The binder covered a surface of a betaproteobacterial SPOR domain-containing protein made up of helices, short strands and loops, with a mix of nonpolar and charged side chains. It was an antibody Fv, with heavy (HC) and light (LC) chains each numbered sequentially; residues without a chain label belong to the target. All structures and binding effects were computed, not measured.

Target sequence: MAPPAPAPESREAEAGAKGLESRFSAGLALLEATSGPRYVVQLMMTDARDPAYIQAYLAEATRTLRPEDLFLYPSGSGDSPKVGVLYGAFQTRKEATEAMAALPANLRQFRPYVRAVESVRNDLRRRTPA

Starting sequence: VH: QVQLVESGGGLVKPGGSLRLSCAASGFNFKIYYMTWIRQAPGQGLEWVSYIELLNDYTYYADSVKGRFTISRDNAKNSLFLQMNSLRVEDTAVYYCARIFPFGGLDVWGQGTTVTVSS VL: DIQMTQSPSSLSASVGDRVTITCRASQSIKNYLNWYQQKPGKAPKLLIYAASRLQSGVPSRFSGSGSGTDFTLTISSLQPEDFATYYCQQDIKWYSGTFGQGTRLEIK

Structure prediction before any mutation:
């Protein structure tokens, strides 16, 4: 199922770039926390160079999911920059699995999967020397 | 508030060296790709160097390769440009800027002036 | 290197005018084109990214259009504070992004 055409931005995503930056800041705060949730659902990973697609994806996702439960994080390199979209913050793998199973069909199209927060965090660490 | 502040510019003779610093505040520096842009007097903007999240992932304009080294210290929210073997044509205001993940340089410092002359 | 050519190099216009500045790439850069405003003695400010996306805090009188090789920045009703030099920049890769030579906009 193709993503919908770009929609008017939500109050969360005011004026484009600021809304996206808010979701990046939230995502990296989640990933850098020393305590807190242990699991997330990876909804999708896509090219960072198409912000309209990411904005449309988030607008569609927030029709059913709370905006504060959606997170962005950077991945890839300057030749092929990527953005990952995470959903939720769960204490147990079981909670994350149940949340993933409850996703509406349009959000399952990229074959979401459960990840440990530490696994996503390690992706960031490999890009930044310890 | 989001801010970048450059320092370390000055007057130097051809063949000399300078080290520029860029202090970041008000945002999570370690998640942003960073770049240096320069502007010679009365001229346009020229890309100089780019760094990803790791110091091993750096890129340079041909005009500065082998002479300039970009680096970052994520613990200190700082970006650096080591400039060696400086030439008169390196005279410029040097800006550090952060790269918005979807494109564009959304935050710039105010610049630091490097003057290379005999 | 991808060459970016702006037109015109300079122009004068009156408050209230519609102003159009163009930028041409030497090869396709899709929509990876940014516009910046720079006032004397100041750092550049991002106006438009991805050819047409308005940066947060930028007045809606600014708009961008184009794809491929030909791009346009439009100011729909020029204001006194819009006196500045405008630059386009390609960023099809985040490194080696080349800038146009600039367009100096003067208010009559």
């Amino acid at each position: 199922m193709a993503p919908p055409a770009p929609a008017p931005e939500s109050r969360e995503a005011e004026a484009g770039a600021k809304g996206l930056e808010s979701r990046f800041s939230a995502g990296l705060a989640l990933l850098e926390a020393t305590s807190g949730p242990r699991y997330v659902v990876q909804l999708m990973m896509t090219d960072a160079r198409d912000p309209a697609y990411i904005q449309a994806y988030l607008a569609e996702a927030t029709r059913t999911l709370r905006p504060e439960d959606l997170f962005l994080y950077p991945s890839g390199s300057g030749d092929s920059p990527k953005v990952g979209v995470l959903y939720g913050a769960f204490q147990t793998r079981k909670e994350a699995t149940e949340a993933m199973a409850a996703l509406p069909a349009n959000l399952r199209q990229f074959r979401p999967y459960v990840r440990a927060v530490e696994s996503v965090r390690n992706d960031l660490r490999r890009r930044t020397p310890a | 508030q989001v801010q970048l502040v450059e320092s370390g510019g000055g007057l130097v003779k051809p063949g000399g060296s300078l080290r520029l610093s860029c202090a970041a505040s008000g945002f999570n520096f370690k998640i942003y790709y960073m770049t240096w842009i320069r502007q010679a007097p009365g001229q346009g903007l020229e890309w100089v160097s780019y760094i990803e999240l790791l110091n091993d992932y750096t890129y340079y304009a041909d005009s500065v390769k082998g002479r300039f080294t970009i680096s970052r210290d994520n613990a200190k929210n700082s970006l650096f440009l080591q400039m060696n073997s400086l030439r008169v044509e390196d005279t410029a205001v040097y800006y550090c800027a952060r790269i918005f993940p979807f494109g564009g340089l959304d935050v710039w410092g105010q610049g630091t002036t490097v003057t290379v002359s005999s | 290197d991808i060459q970016m050519t702006q037109s015109p190099s300079s122009l004068s216009a009156s408050v209230g005018d519609r102003v159009t500045i163009t930028c041409r790439a030497s090869q396709s850069i899709k929509n990876y084109l940014n516009w910046y405003q720079q006032k004397p003695g100041k750092a550049p400010k991002l106006l438009i990214y991805a050819a047409s996306r308005l940066q947060s805090g930028v007045p809606s009188r600014f708009s961008g259009s184009g794809s491929g090789t030909d791009f346009t920045l439009t100011i729909s009703s020029l204001q006194p504070e819009d006196f500045a030099t405008y630059y386009c920049q390609q960023d099809i890769k985040w490194y080696s992004g080349t800038f146009g030579q600039g367009t100096r906009l003067e208010i009559k």

## Variant 1: LC position 94

Modelling tyrosine in place of LC Trp94 suggested poorer binding than the parent sequence, initially the starting design. Neither could be placed reliably on the target, so the cost of this smaller CDR-L3 ring could not be traced to a contact.

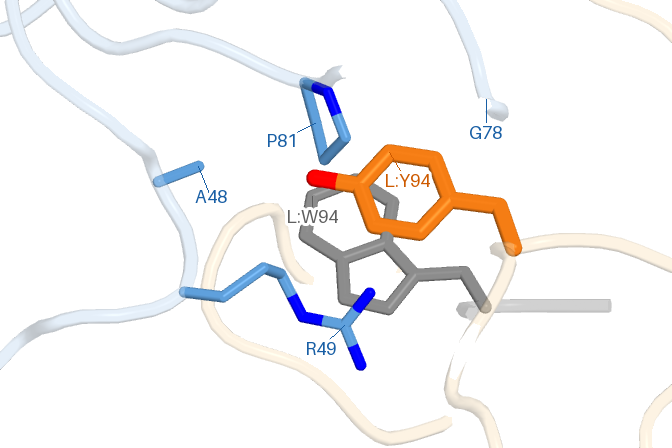
Tyrosine (orange) in place of LC Trp94 (gray), with target residues Ala48, Arg49, Gly78 and Pro81 (blue). Throughout, dashed lines are the polar contacts of just the one model drawn; the text goes by what most predictions agree on, which may be fewer bonds.

## Variant 2: HC position 50

With serine in place of HC Tyr50, the antibody was predicted to bind less strongly. The replacement kept a hydroxyl in CDR-H2 but gave up the ring and its reach. The binding geometry remained uncertain.

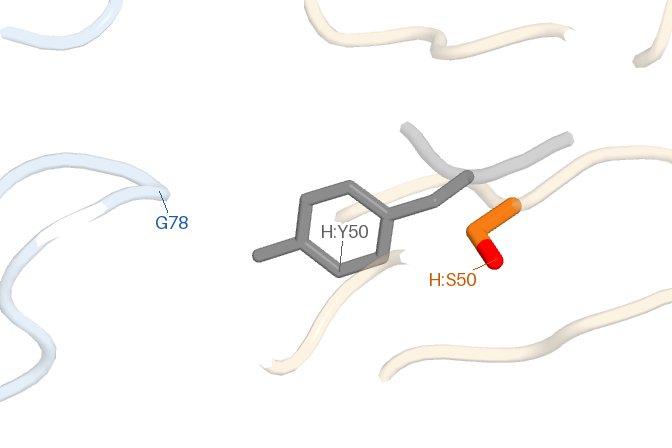
Serine in place of HC Tyr50, with target Gly78.

## Variant 3: HC position 33

The variant with leucine in place of HC Tyr33 underperformed the parent sequence in computed binding. This CDR-H1 side chain lost its aromatic ring and its ability to hydrogen bond, but no dependable structure showed whether either mattered.

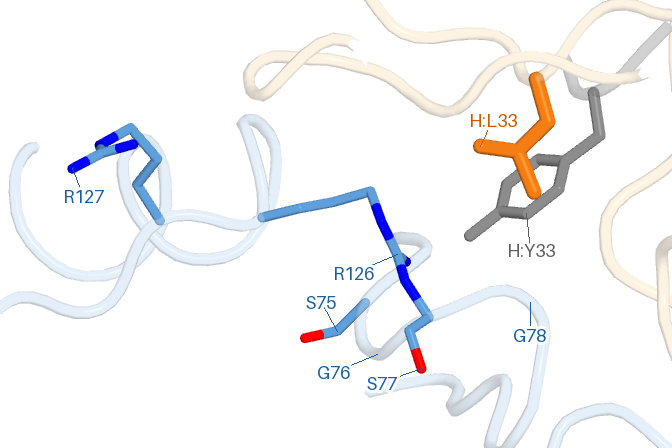
Leucine in place of HC Tyr33, with target Ser75 to Gly78, Arg126 and Arg127.

## Variant 4: HC position 52

Serine in place of HC Glu52 was flagged by the prediction as an affinity loss. It shortened a CDR-H2 side chain and removed a negative charge. With the complex poorly defined, the cause stayed open.

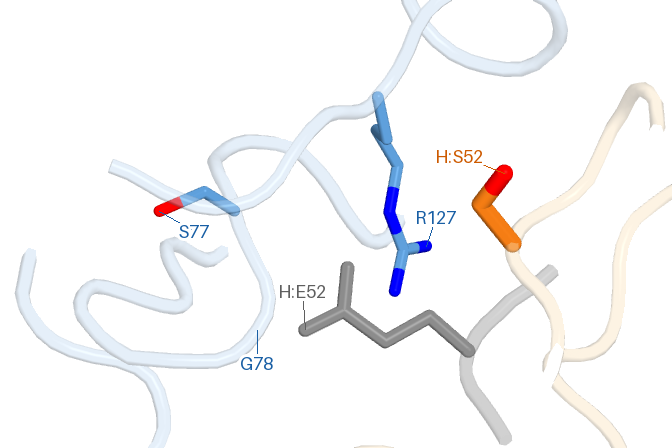
Serine in place of HC Glu52, with target Ser77, Gly78 and Arg127.

## Variant 5: HC position 31

With proline in place of HC Ile31, modelled binding appeared diminished. Proline restricts the backbone and may have constrained CDR-H1 unfavorably, although there were no trustworthy contacts to support that reading.

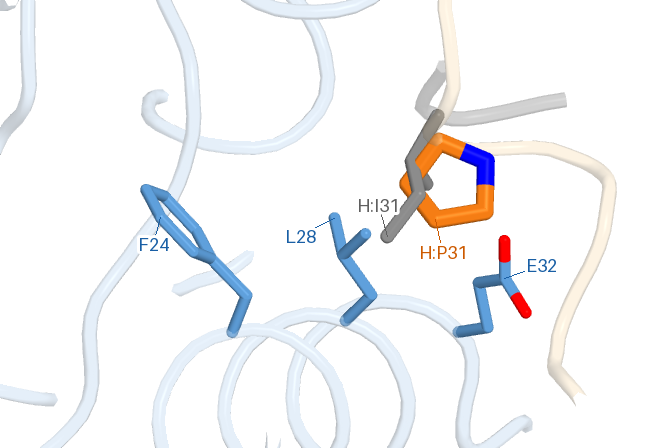
Proline in place of HC Ile31, with target Phe24, Leu28 and Glu32.

## Variant 6: LC position 92

Aspartate in place of LC Ile92 was judged detrimental to predicted binding. A branched hydrocarbon in CDR-L3 became a carboxylate, which is costly to bury. Whether burial occurred was unclear, as the antibody's orientation was still unsettled.

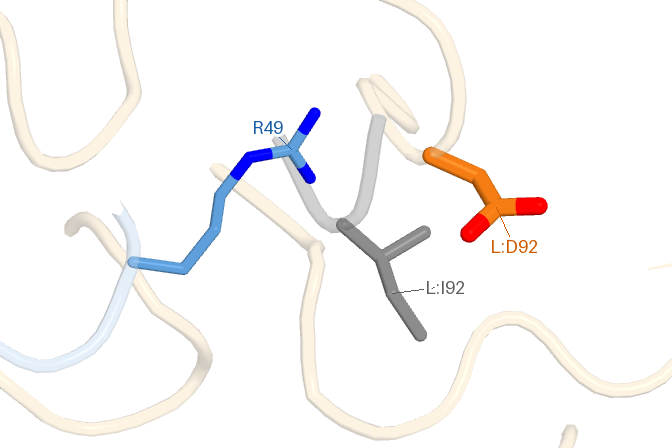
Aspartate in place of LC Ile92, with target Arg49.

## Variant 7: HC position 52

Calculations on tyrosine in place of HC Glu52 suggested poorer binding, again without a well-defined complex. Both a small and a large neutral residue had now fallen short, hinting that glutamate's charge or hydrogen-bonding geometry was useful. The starting design remained the parent sequence.

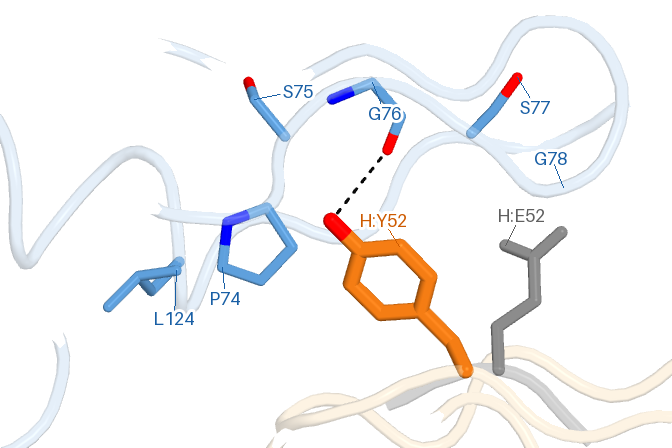
Tyrosine in place of HC Glu52, with target Pro74 to Gly78 and Leu124.

## Variant 8: HC position 53 and LC position 53

Given alanine in place of HC Leu53 and phenylalanine in place of LC Arg53, the antibody was expected to bind more strongly. It also settled into a well-defined position on the target. LC Phe53, in CDR-L2, lay against Pro51, Ala52 and Gln55, whereas HC Ala53, in CDR-H2, made no consistent contact.

The largely nonpolar helical patch plausibly suited an aromatic ring better than a charged arginine. Trimming the leucine could also have helped indirectly, and neither replacement was tested alone. Both were carried forward.

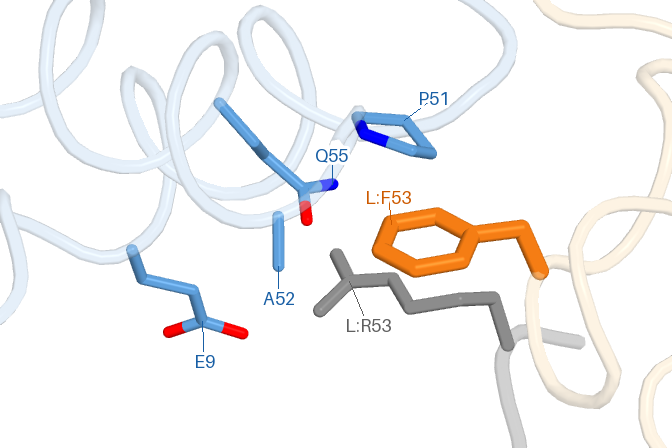
Phenylalanine in place of LC Arg53, with target Glu9, Pro51, Ala52 and Gln55.

## Variant 9: HC position 50

The variant with histidine in place of HC Tyr50 trailed the new parent sequence in predicted binding. The tyrosine had formed a hydrogen bond to the Gly78 backbone; with histidine, the arrangement of the complex became uncertain again. Like serine earlier, histidine may have been too short to fill the tyrosine's space and reach the target loop.

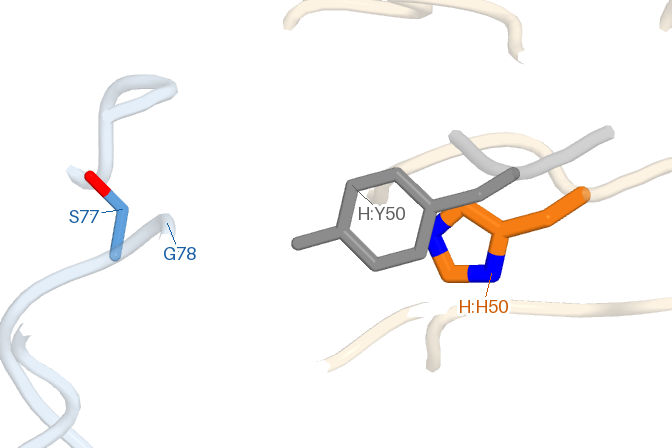
Histidine in place of HC Tyr50, with target Ser77 and Gly78.

## Variant 10: HC positions 33 and 55

Alanine in place of HC Tyr33, together with leucine in place of HC Asn55, registered as little change in predicted affinity. The alanine gave up a hydrogen bond to the Gly76 backbone and contact with Ser77. In CDR-H2, the leucine kept the asparagine's contact with Arg127 and added Thr128. Elsewhere, HC Tyr50 lost its bond to Gly78, and Phe24 met HC Tyr32 instead of HC Phe102.

The gains may have offset the losses, or those hydrogen bonds may have contributed little. Neither replacement was kept.

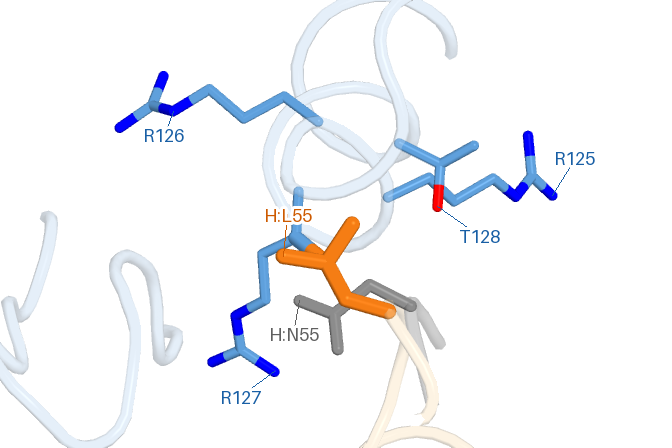
Leucine in place of HC Asn55, with target Arg125 to Thr128.

## Variant 11: HC positions 57 and 101

With aspartate in place of HC Tyr57 and leucine in place of HC Pro101, computed binding appeared essentially unaffected. The CDR-H2 tyrosine had rested on Arg127, which the aspartate only grazed. In CDR-H3, the leucine retained the proline's contact with Phe24 but not with Pro74.

The antibody also shifted. HC Asn28 traded its hydrogen bond with Glu32 for one with Ser25, HC Lys30 took over from HC Tyr32 against Leu28, and HC Ile31 reached Phe24. This rearrangement may have compensated for the lost contacts. The parent sequence was retained.

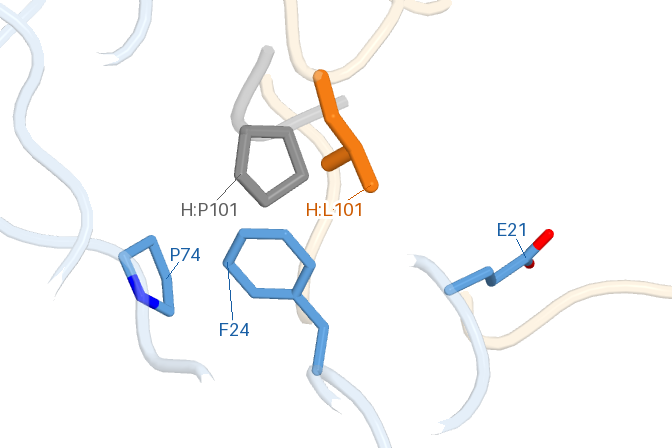
Leucine in place of HC Pro101, with target Glu21, Phe24 and Pro74.

## Variant 12: HC position 31

Tryptophan in place of HC Ile31 was judged highly beneficial to predicted binding. Isoleucine had touched only Leu28, whereas tryptophan spanned Leu28, Leu31, Arg121 and Leu124 and formed a hydrogen bond to Glu32. The indole probably suited this site because its broad face could cover nonpolar surface from two helices while its NH served a polar neighbor.

Elsewhere, HC Tyr32 gained contact with Phe24, HC Phe102 reached Leu72, and HC Tyr59 hydrogen bonded to Asp79. HC Asn28 released Glu32, and HC Tyr33 left Ser77. The tryptophan entered the parent sequence.

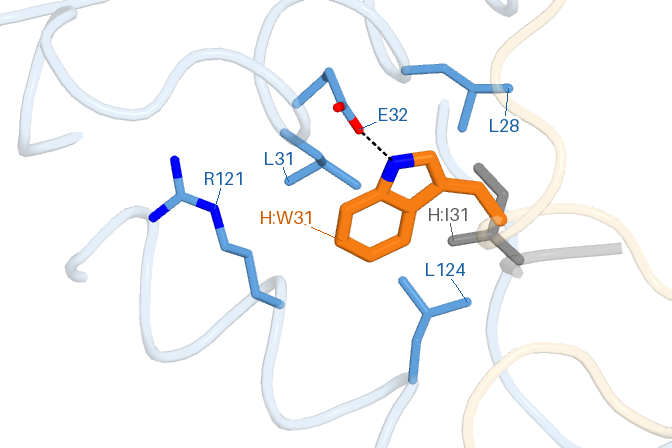
Tryptophan in place of HC Ile31, with target Leu28, Leu31, Glu32, Arg121 and Leu124.

## Variant 13: HC position 32 and LC position 92

Modelling aspartate in place of HC Tyr32, along with valine in place of LC Ile92, pointed to poorer binding. The CDR-H1 tyrosine had covered Phe24 and Leu28, but aspartate scarcely reached Leu28. The valine preserved the isoleucine's backbone hydrogen bond to Arg49. HC Tyr59 lost its bond to Asp79, while CDR-H1 added contacts with Glu32 and Pro74.

Exchanging a ring for a charge beside nonpolar residues seemed the likelier cause, though the two effects were not separated. Both replacements were dropped.

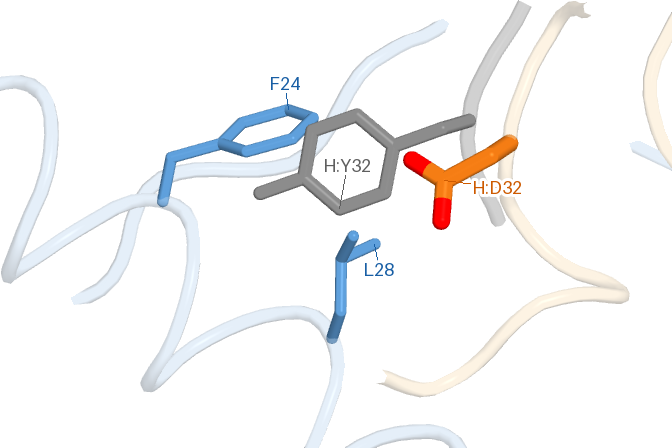
Aspartate in place of HC Tyr32, with target Phe24 and Leu28.

## Variant 14: HC position 102

With tyrosine in place of HC Phe102, the antibody was predicted to bind more strongly. The CDR-H3 phenylalanine had sat among Leu20, Phe24, Ile54, Leu72 and Val83. Tyrosine kept Leu20, Ile54 and Val83, exchanged the others for Pro51, and hydrogen bonded to the Leu20 backbone. Its hydroxyl apparently found a polar partner in an otherwise hydrophobic pocket.

HC Asn55 also gained a hydrogen bond to the Leu124 backbone, and HC Trp31 traded packing against Leu124 for Glu32. HC Glu52 lost a salt bridge with Arg127, and LC Trp94 lost contact with Ser77. The replacement was carried forward.

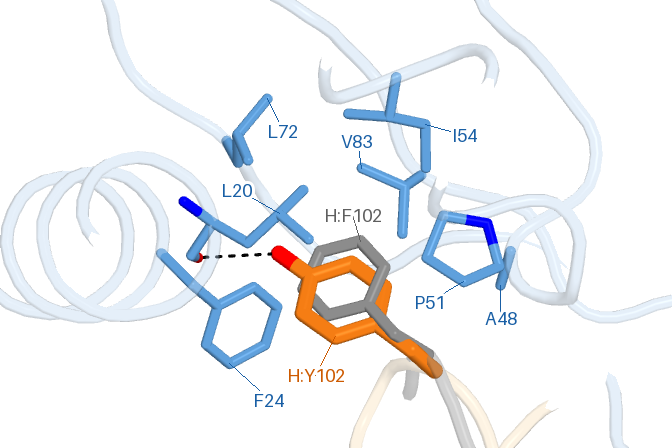
Tyrosine in place of HC Phe102, with target residues including Leu20, Phe24, Pro51, Ile54 and Val83.

## Variant 15: LC position 92

The variant with methionine in place of LC Ile92 roughly paralleled the parent sequence in computed binding. Both residues hydrogen bonded to Arg49 through their own backbone, which probably explained the tolerance for another nonpolar side chain. The earlier aspartate result suggested that this tolerance had limits. Isoleucine was retained.

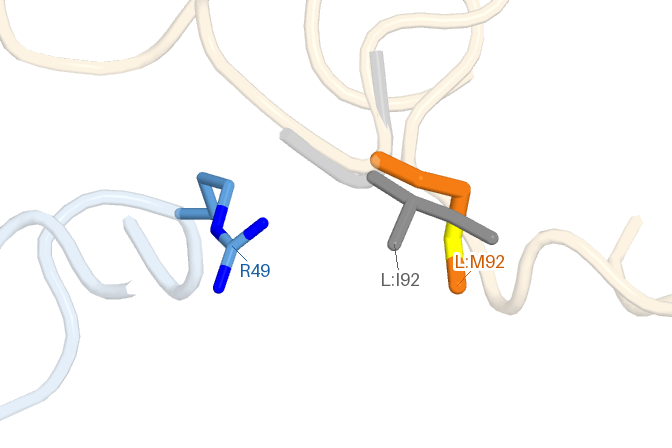
Methionine in place of LC Ile92, with target Arg49.

## Variant 16: HC position 57

Aspartate in place of HC Tyr57, this time alone, was flagged as a predicted affinity loss. The tyrosine had lain against Arg127, but aspartate held no lasting target contact despite its complementary charge, perhaps because it was too short. HC Trp31 lost Leu31 and Arg121 while regaining Leu124, and HC Tyr33 lost its bond to Gly76. HC Asn28 picked up Leu28, and HC Leu54 picked up Ser75.

The neutral result of variant 11 may therefore have depended on its second replacement or its different parent sequence. The tyrosine stayed.

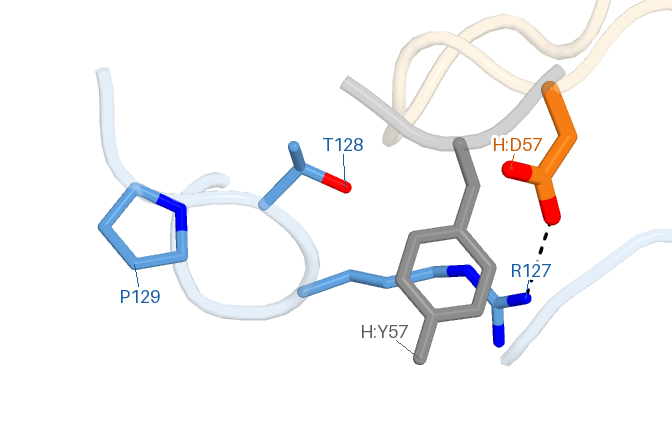
Aspartate in place of HC Tyr57, with target Arg127, Thr128 and Pro129.

## Resulting design and target preferences

Variant 14 was the best design overall, with far better predicted binding than the start and a confidently modelled interface. It carried tryptophan in place of HC Ile31, alanine in place of HC Leu53, tyrosine in place of HC Phe102 and phenylalanine in place of LC Arg53.

Final sequence: VH: QVQLVESGGGLVKPGGSLRLSCAASGFNFKWYYMTWIRQAPGQGLEWVSYIEALNDYTYYADSVKGRFTISRDNAKNSLFLQMNSLRVEDTAVYYCARIFPYGGLDVWGQGTTVTVSS VL: DIQMTQSPSSLSASVGDRVTITCRASQSIKNYLNWYQQKPGKAPKLLIYAASFLQSGVPSRFSGSGSGTDFTLTISSLQPEDFATYYCQQDIKWYSGTFGQGTRLEIK

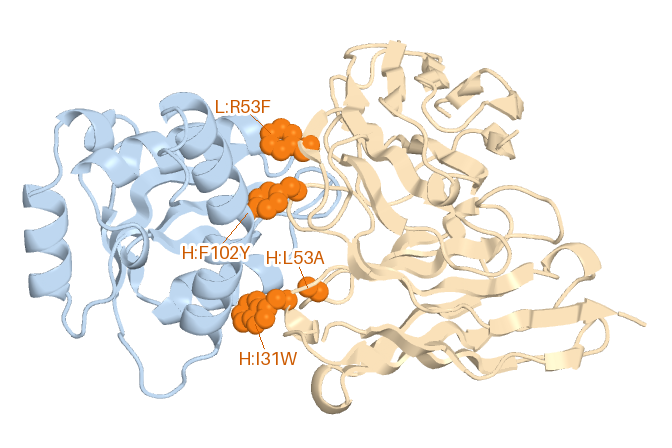
The final complex, with the target in pale blue, the binder in pale orange and side chains that differ from the start as orange spheres.

The predictions favored aromatic side chains on the target's nonpolar helical surfaces, especially rings that could also form a hydrogen bond. The clearest cases were HC Trp31, over Leu28 and Leu31 and bonded to Glu32, and HC Tyr102, against Ile54 and Val83 and bonded to the Leu20 backbone. HC Tyr32 on Phe24 and LC Phe53 on Pro51 fitted the aromatic preference, although each was tested only in a pair, the latter with the small HC Ala53.

Along the loop from Gly76 to Pro81, the predictions favored keeping HC Tyr50, HC Glu52 and LC Trp94, all hydrogen bonded to the Gly78 backbone in the final model, while the unvaried LC Lys93 and LC Tyr95 engaged Asp79. HC Tyr33 was preferred to leucine beside Gly76, HC Tyr57 suited Arg127, and LC position 92 accepted either isoleucine or methionine. The predictions argued against proline at HC position 31, smaller residues at HC position 50 or LC position 94, serine or tyrosine at HC position 52, and aspartate in place of aromatic or aliphatic interface residues, even next to a target arginine.